# A minibinder against an HNH nuclease domain-containing protein

Target sequence, from an HNH nuclease domain-containing protein: MAPRRRTGPTDTVRLLVHQRDGGRCVRCDSPRDLTIHHRVNRGMGSSREEWINQPHNLLLVCTTCNSWFEDHPRESYSSGWKVRRPMRPDEMTVIYPGGAEYVLRADGTRARVMPPRRTSAPHSPAGGAR

Starting binder sequence: QNYMESADTVIEILVKSFPEKEREAVKKMLEKGLKKKGIKNREEYREIAKKLIKQHLKYKEARKKGDKKAAEKHLQKIKKILQ

Backbone model:
Amino acid sequence: MAPRRRTGPTDTVRLLVHQRDGGRCVRCDSPRDLTIHHRVNRGMGSSREEWINQPHNLLLVCTTCNSWFEDHPRESYSSGWKVRRPMRPDEMTVIYPGGAEYVLRADGTRARVMPPRRTSAPHSPAGGAR
Amino acid sequence: QNYMESADTVIEILVKSFPEKEREAVKKMLEKGLKKKGIKNREEYREIAKKLIKQHLKYKEARKKGDKKAAEKHLQKIKKILQ
């Protein structure tokens, strides 16, 4: 029988994510039914990197969008709402409401990314253009 | 807009900083203060939450050190932010 472990973010990290994301779902901007979504899914407990519950791996989303990510993997990975190993959450940008693109940081801040002004480069989870 | 629902988690975490016997009263005070504040947009929420989190962290640090005067000071600042 596996021992019980704390597997979610701390209250401090939850506050940072709520503050960073403005109390609204990162995908649809809803203020209701909010939960915290892990961009890289948790695996086996203690074998995970310490960042699994840090702010850059976490998004504030409504429960509808949280479920939506599983039904729409292509869009979720291309928008940074899901991140696939071995990519790290601070290596993949996130699309916020209005189309703004951010890099999320472990300290709970975010940095705006200016997209190229020219024709778009192909987006991919493994090496999306910027 | 209905920012009270979006603030429920923040309020719940802040309330834990108070003695158990005071928590319901503090919860109602925080709810009333946020409603009176009338947060209208995402940036206003981010700024108010940033101020609250700053004082909450300082409160926790003061409590860890046993500095009751500093802890009370930070609780009063939380109340002031919501006025």

The site centres on a helical stretch of the target, Asp11 to Asp21, and the loop that follows, which carries Gly22, Gly23, Arg24, Asp29, Pro31 and Arg32. The 83-residue binder meets it with helices 1 and 3 and an N-terminal loop. All structures and binding outcomes here come from computation, and none has been measured. Each step starts from the baseline, meaning the best design so far.

## Around the target's His18 and Gln19

Changing the binder's threonine 9 to serine would probably compromise binding. Thr9 rests against the target's His18, whereas serine only grazes that ring and the target's Leu34. Serine keeps the hydroxyl but lacks the methyl, so the likely cost is a small piece of packing. The binder's Arg42 also loses a hydrogen bond to the target's Arg24 backbone. Thr9 stays.

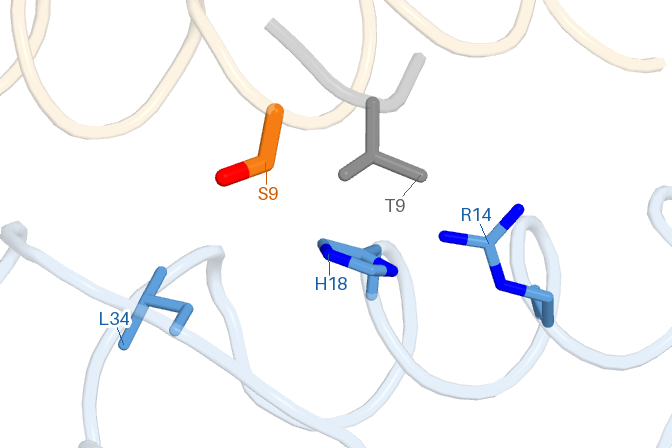
Threonine 9 to serine, with the old side chain gray, the new one orange and target residues Arg14, His18 and Leu34 blue. Dashes in these pictures mark polar contacts in a single prediction; only those that persist from model to model count as bonds in the text.

The short version for alanine 49 to methionine: better predicted binding. Both residues sit on helix 3 against the target's Gln19, so there is no new partner. The longer, flexible side chain plausibly fills the space beside that glutamine more completely. Met49 enters the baseline.

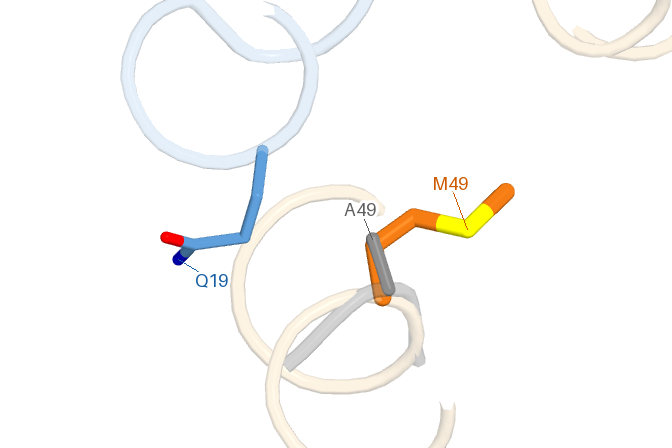
Alanine 49 to methionine, beside the target's Gln19.

Engineered into the baseline together, arginine 46 to methionine and leucine 57 to phenylalanine are predicted to loosen binding sharply. Met46 keeps the main-chain hydrogen bond to the target's Gln19 but loses arginine's bond to the target's Arg20 backbone. Further along helix 3, Phe57 makes fuller contact with the target's Thr12 than leucine does. The missing hydrogen bond is a reasonable suspect, but this step cannot separate the replacements, and both are dropped.

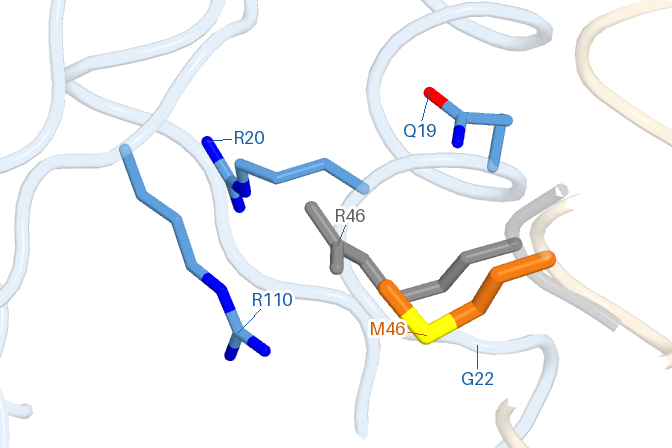
Arginine 46 to methionine, with target residues Gln19, Arg20, Gly22 and Arg110.

## The target's glycine turn and the binder's N-terminus

Tyrosine 3 to leucine comes up as a possible neutral change in predicted affinity. Tyr3, in the binder's N-terminal loop, lies against the target's Arg24 and hydrogen-bonds to it, while leucine only brushes the target's Arg24 and Pro31. The tyrosine's contacts apparently contribute little, and the baseline is unchanged.

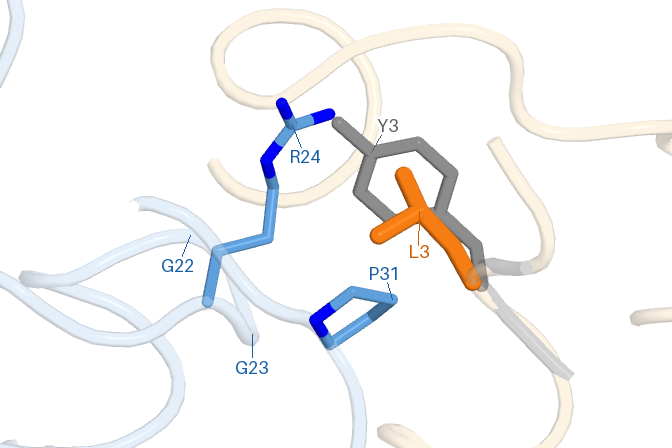
Tyrosine 3 to leucine, near target residues Gly22, Gly23, Arg24 and Pro31.

Benchmarked against the baseline, isoleucine 13 to serine with tyrosine 45 to phenylalanine ranks far lower for predicted binding. On helix 1, Ile13 covers the target's Asp11, Arg14 and Leu15, and serine holds none of them. On helix 3, Tyr45 lies over the target's Gly22 and Gly23, but the binder shifts and Phe45 meets the target's Met114 instead. The salt bridge from binder Lys16 to target Asp11 also goes. Lost bulk, the lost tyrosine hydroxyl or both could unseat the binder, and neither replacement is kept.

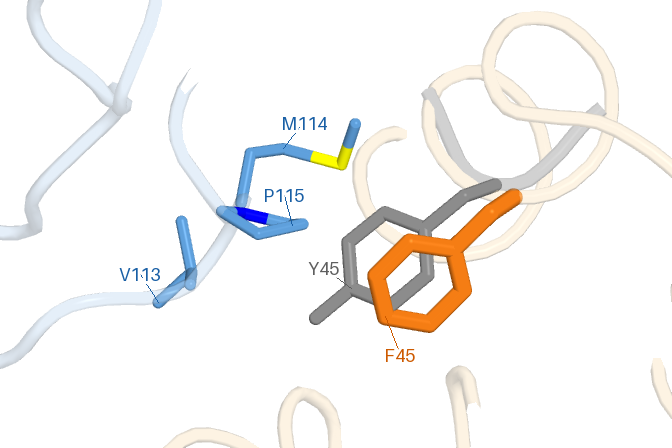
Tyrosine 45 to phenylalanine, with the old binder superposed on the new pose, near target residues Val113, Met114 and Pro115.

Here is what asparagine 2 to aspartate does: it leaves modelled affinity about the same. Asn2 leans on the target's Pro31, and the similarly sized aspartate touches it only lightly. This loop position seems to tolerate a negative charge without profiting from it, so Asn2 remains.

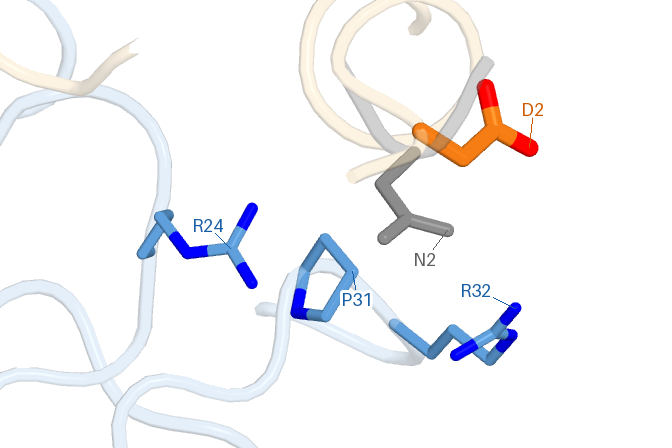
Asparagine 2 to aspartate, near target residues Arg24, Pro31 and Arg32.

## The helical face around the target's Leu15 and Thr12

If valine 10 went to phenylalanine and leucine 57 to glutamate, binding would probably be much the same. On helix 1, Val10 touches the target's Leu15 and His18, while phenylalanine keeps only Leu15. Glu57 hydrogen-bonds to the target's Thr12, which leucine hardly reaches, and the binder's Lys60 gains a bond to it too. The replacements may each be neutral or may cancel. Neither is adopted.

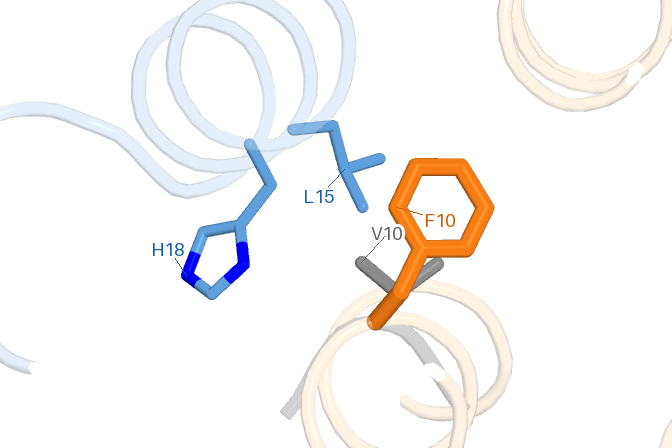
Valine 10 to phenylalanine, beside the target's Leu15 and His18.

In short, glutamate 5 to lysine with isoleucine 53 to glutamate likely means much worse binding. Glu5, on helix 1, forms a salt bridge with the target's Arg32, which the positively charged lysine scarcely contacts. Ile53, on helix 3, spans the target's Leu15 and Gln19, whereas glutamate meets only Leu15. Breaking an ion pair and putting a carboxylate against a leucine could both be costly, in unknown proportions. The baseline stands.

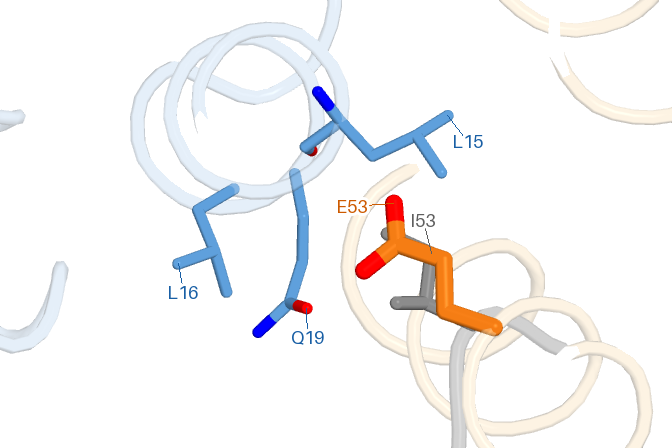
Isoleucine 53 to glutamate, with target residues Leu15, Leu16 and Gln19.

Built into the baseline, isoleucine 13 to glutamine is expected to preserve binding. Glutamine stays against the target's Leu15 but gives up its Asp11 and Arg14. Meanwhile the target's His18 loses contact with binder Thr9 and gains hydrogen bonds with binder Ser6 and Tyr45, which may compensate. Position 13 can evidently accept this polar side chain, though Ile13 is retained.

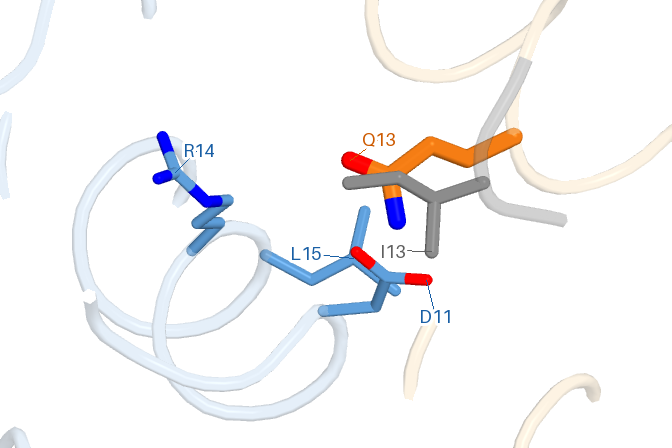
Isoleucine 13 to glutamine, with target residues Asp11, Arg14 and Leu15.

Aspartate 8 to isoleucine with leucine 57 to methionine comes up as a predicted affinity gain. Met57 settles against the target's Thr12, while position 8, on helix 1, has no lasting target contact before or after. New hydrogen bonds also join the binder's Asn2 backbone to target Arg24, and binder Glu5 to the target's Asp33 backbone. Methionine may fit better, or isoleucine may act through its own helix, so neither gets sole credit. Both join Met49 in the baseline.

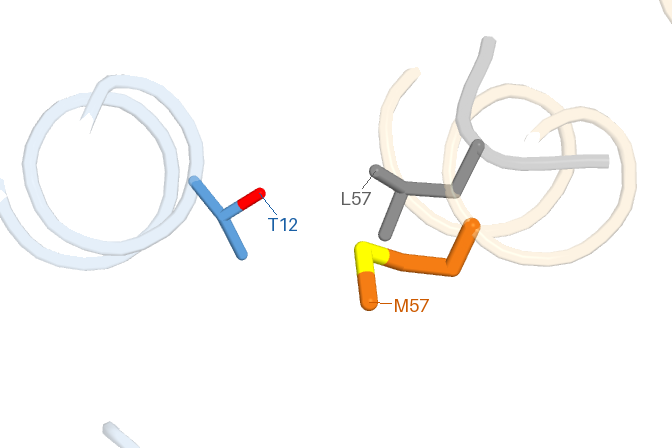
Leucine 57 to methionine, beside the target's Thr12.

## Along the binder's helix 1

Set against this baseline, methionine 4 to glutamine ranks far lower for computed binding. Neither residue makes steady contact with the target, so direct contacts do not explain the result. The newly gained hydrogen bonds from the binder's Asn2 and Glu5 disappear, suggesting that Met4 may help position the start of the helix. Met4 stays.

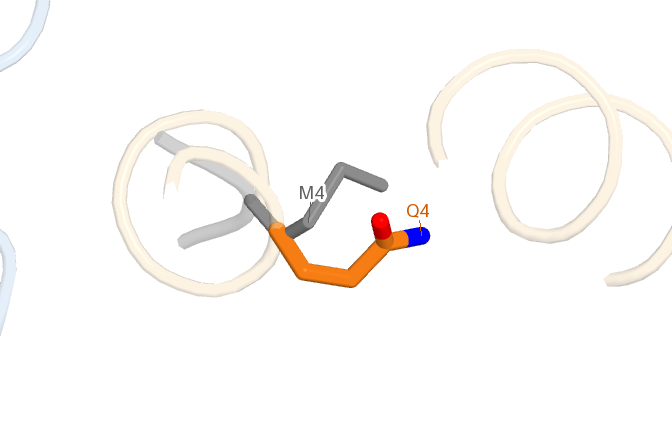
Methionine 4 to glutamine, with no target residue near enough to draw.

Here is what serine 6 to leucine does: it greatly lowers predicted affinity. Ser6 hydrogen-bonds to the target's His18 and tucks against its Gly23. Leucine holds neither, and the binder's Asn2, Tyr3 and Glu5 lose contacts with the target loop. The space is probably too tight for a branched side chain that also lacks a hydroxyl. The replacement is dropped.

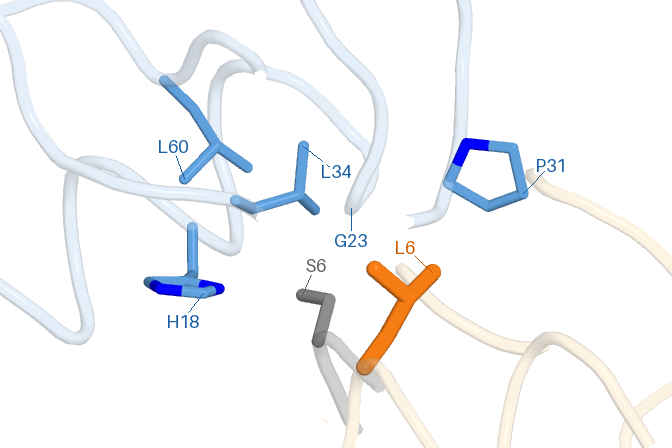
Serine 6 to leucine, among target residues His18, Gly23, Pro31, Leu34 and Leu60.

Changing serine 6 to alanine and lysine 16 to glutamate would probably compromise binding severely. Alanine still fits against the target's Gly23 but loses the bond to its His18. Position 16 trades a salt bridge with target Asp11 for one with target Arg14. Both replacements tried at position 6 remove the hydroxyl, which suggests that it matters, although the charge reversal may also contribute here. Ser6 and Lys16 remain.

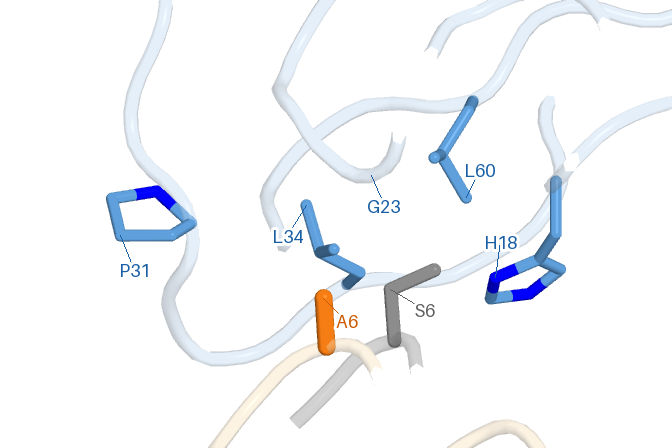
Serine 6 to alanine, among target residues His18, Gly23, Pro31, Leu34 and Leu60.

## The periphery and the loop around the target's Arg24

Glutamine 1 to asparagine registers as probably neutral for modelled affinity. Gln1 only skims the target's Arg24, and the shorter asparagine has no persistent contact. There seems to be little to lose at this tip of the chain, and the baseline holds.

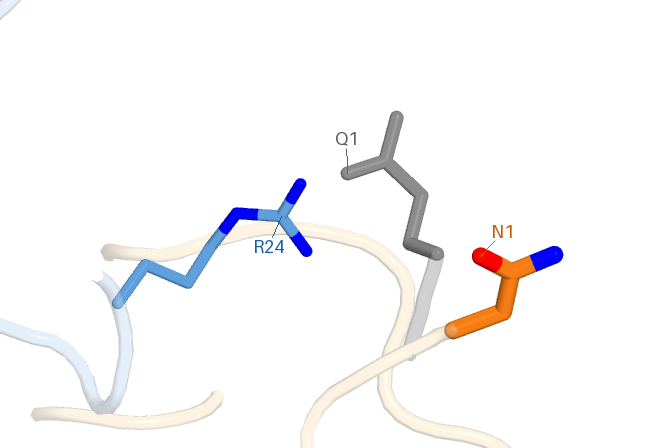
Glutamine 1 to asparagine, near the target's Arg24.

Compared with the baseline, lysine 32 to glutamate with glutamate 61 to alanine ranks about equally for predicted binding. These positions, on helices 2 and 3, do not engage the target in either form. Elsewhere, binder Glu43 gains a salt bridge with target Arg110, while binder His56 and Lys60 let go of target Leu15 and Thr12. Those shifts may balance out. Neither replacement is carried forward.

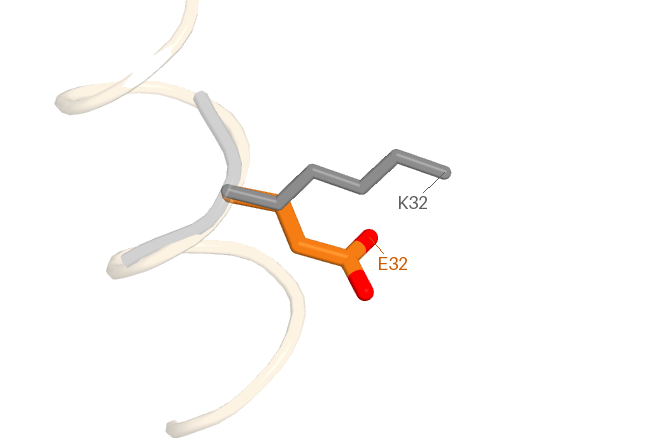
Lysine 32 to glutamate, with no target residue close enough to show.

What glutamine 1 to glutamate with tyrosine 3 to phenylalanine does is keep computed affinity roughly unchanged. Glu1 gains a salt bridge with the target's Arg24 but also approaches its Asp29, so repulsion may offset the attraction. Phe3 still lies against that arginine, without tyrosine's contact with target Gly22. The baseline keeps Gln1 and Tyr3.

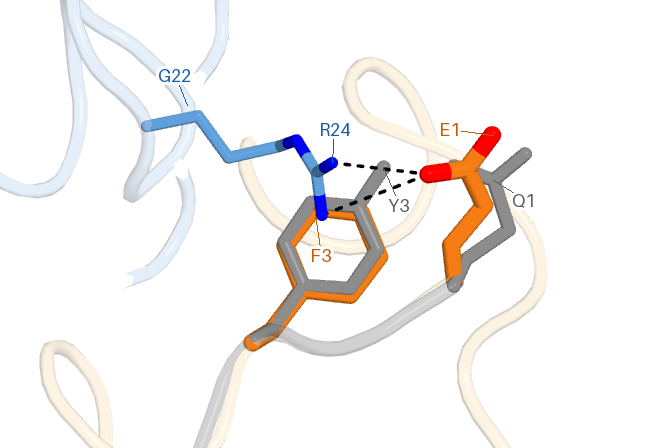
Tyrosine 3 to phenylalanine and glutamine 1 to glutamate, with the target's Gly22 and Arg24.

Introduced into the baseline, arginine 42 to leucine and lysine 60 to arginine are predicted to loosen binding greatly. From helix 3, Arg42 hydrogen-bonds to the backbone of the target's Asp21, Arg24 and Cys25 and pairs with its Asp29. Leucine can do none of this and merely touches target Gly22. Arg60 loses lysine's hydrogen bond to target Thr12. That bond also disappears in an earlier neutral step, so the Arg42 network is the likelier cause, though it is not tested alone. Both replacements are discarded.

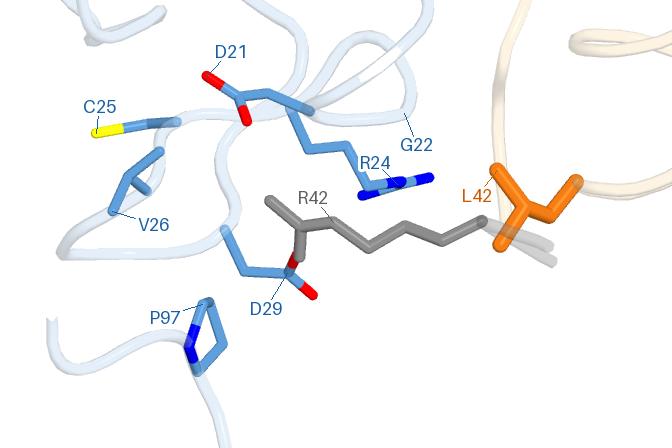
Arginine 42 to leucine, with target residues Asp21, Gly22, Arg24, Cys25, Val26, Asp29 and Pro97.

## The whole interface

The best design carries alanine 49 to methionine, aspartate 8 to isoleucine and leucine 57 to methionine. Its predicted binding is far better than that of the starting design, and its interface is modelled with confidence.

Final binder sequence: QNYMESAITVIEILVKSFPEKEREAVKKMLEKGLKKKGIKNREEYREIMKKLIKQHMKYKEARKKGDKKAAEKHLQKIKKILQ

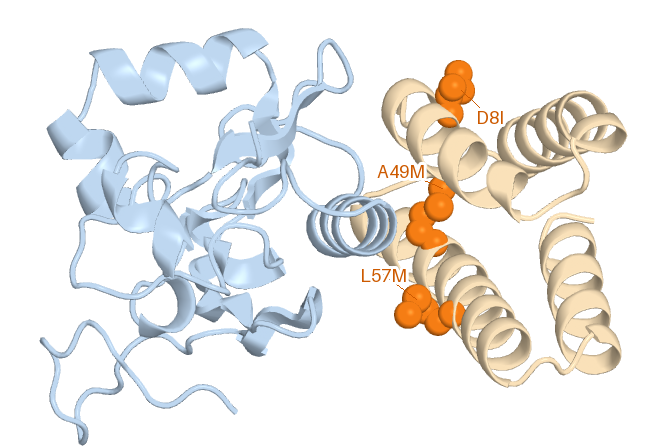
The final complex, with the target pale blue, the binder pale orange and the side chains that differ from the start as orange spheres.

Along the target helix, the predictions favor mostly nonpolar packing: binder Val10, Ile13 and Ile53 around target Leu15, Thr9 against target His18, and Met49 against target Gln19. They also favor Met57 against target Thr12, at least when paired with Ile8.

The favored polar contacts are specific. They come from arginines at binder positions 42 and 46, which donate hydrogen bonds to the target backbone, and from a small hydroxyl-bearing residue at position 6. The binder's Glu5, Lys16 and Tyr45 also look worth keeping, although their support, like that for the arginines, comes from paired replacements.

The predictions argue against leucine at binder position 6, serine at 9 and glutamine at 4, even though that last position makes no steady target contact. Less directly, they disfavor serine at 13 and a negative charge at 53. Binder positions 1 to 3, 32 and 61 tolerate the replacements tried, with no predicted gain.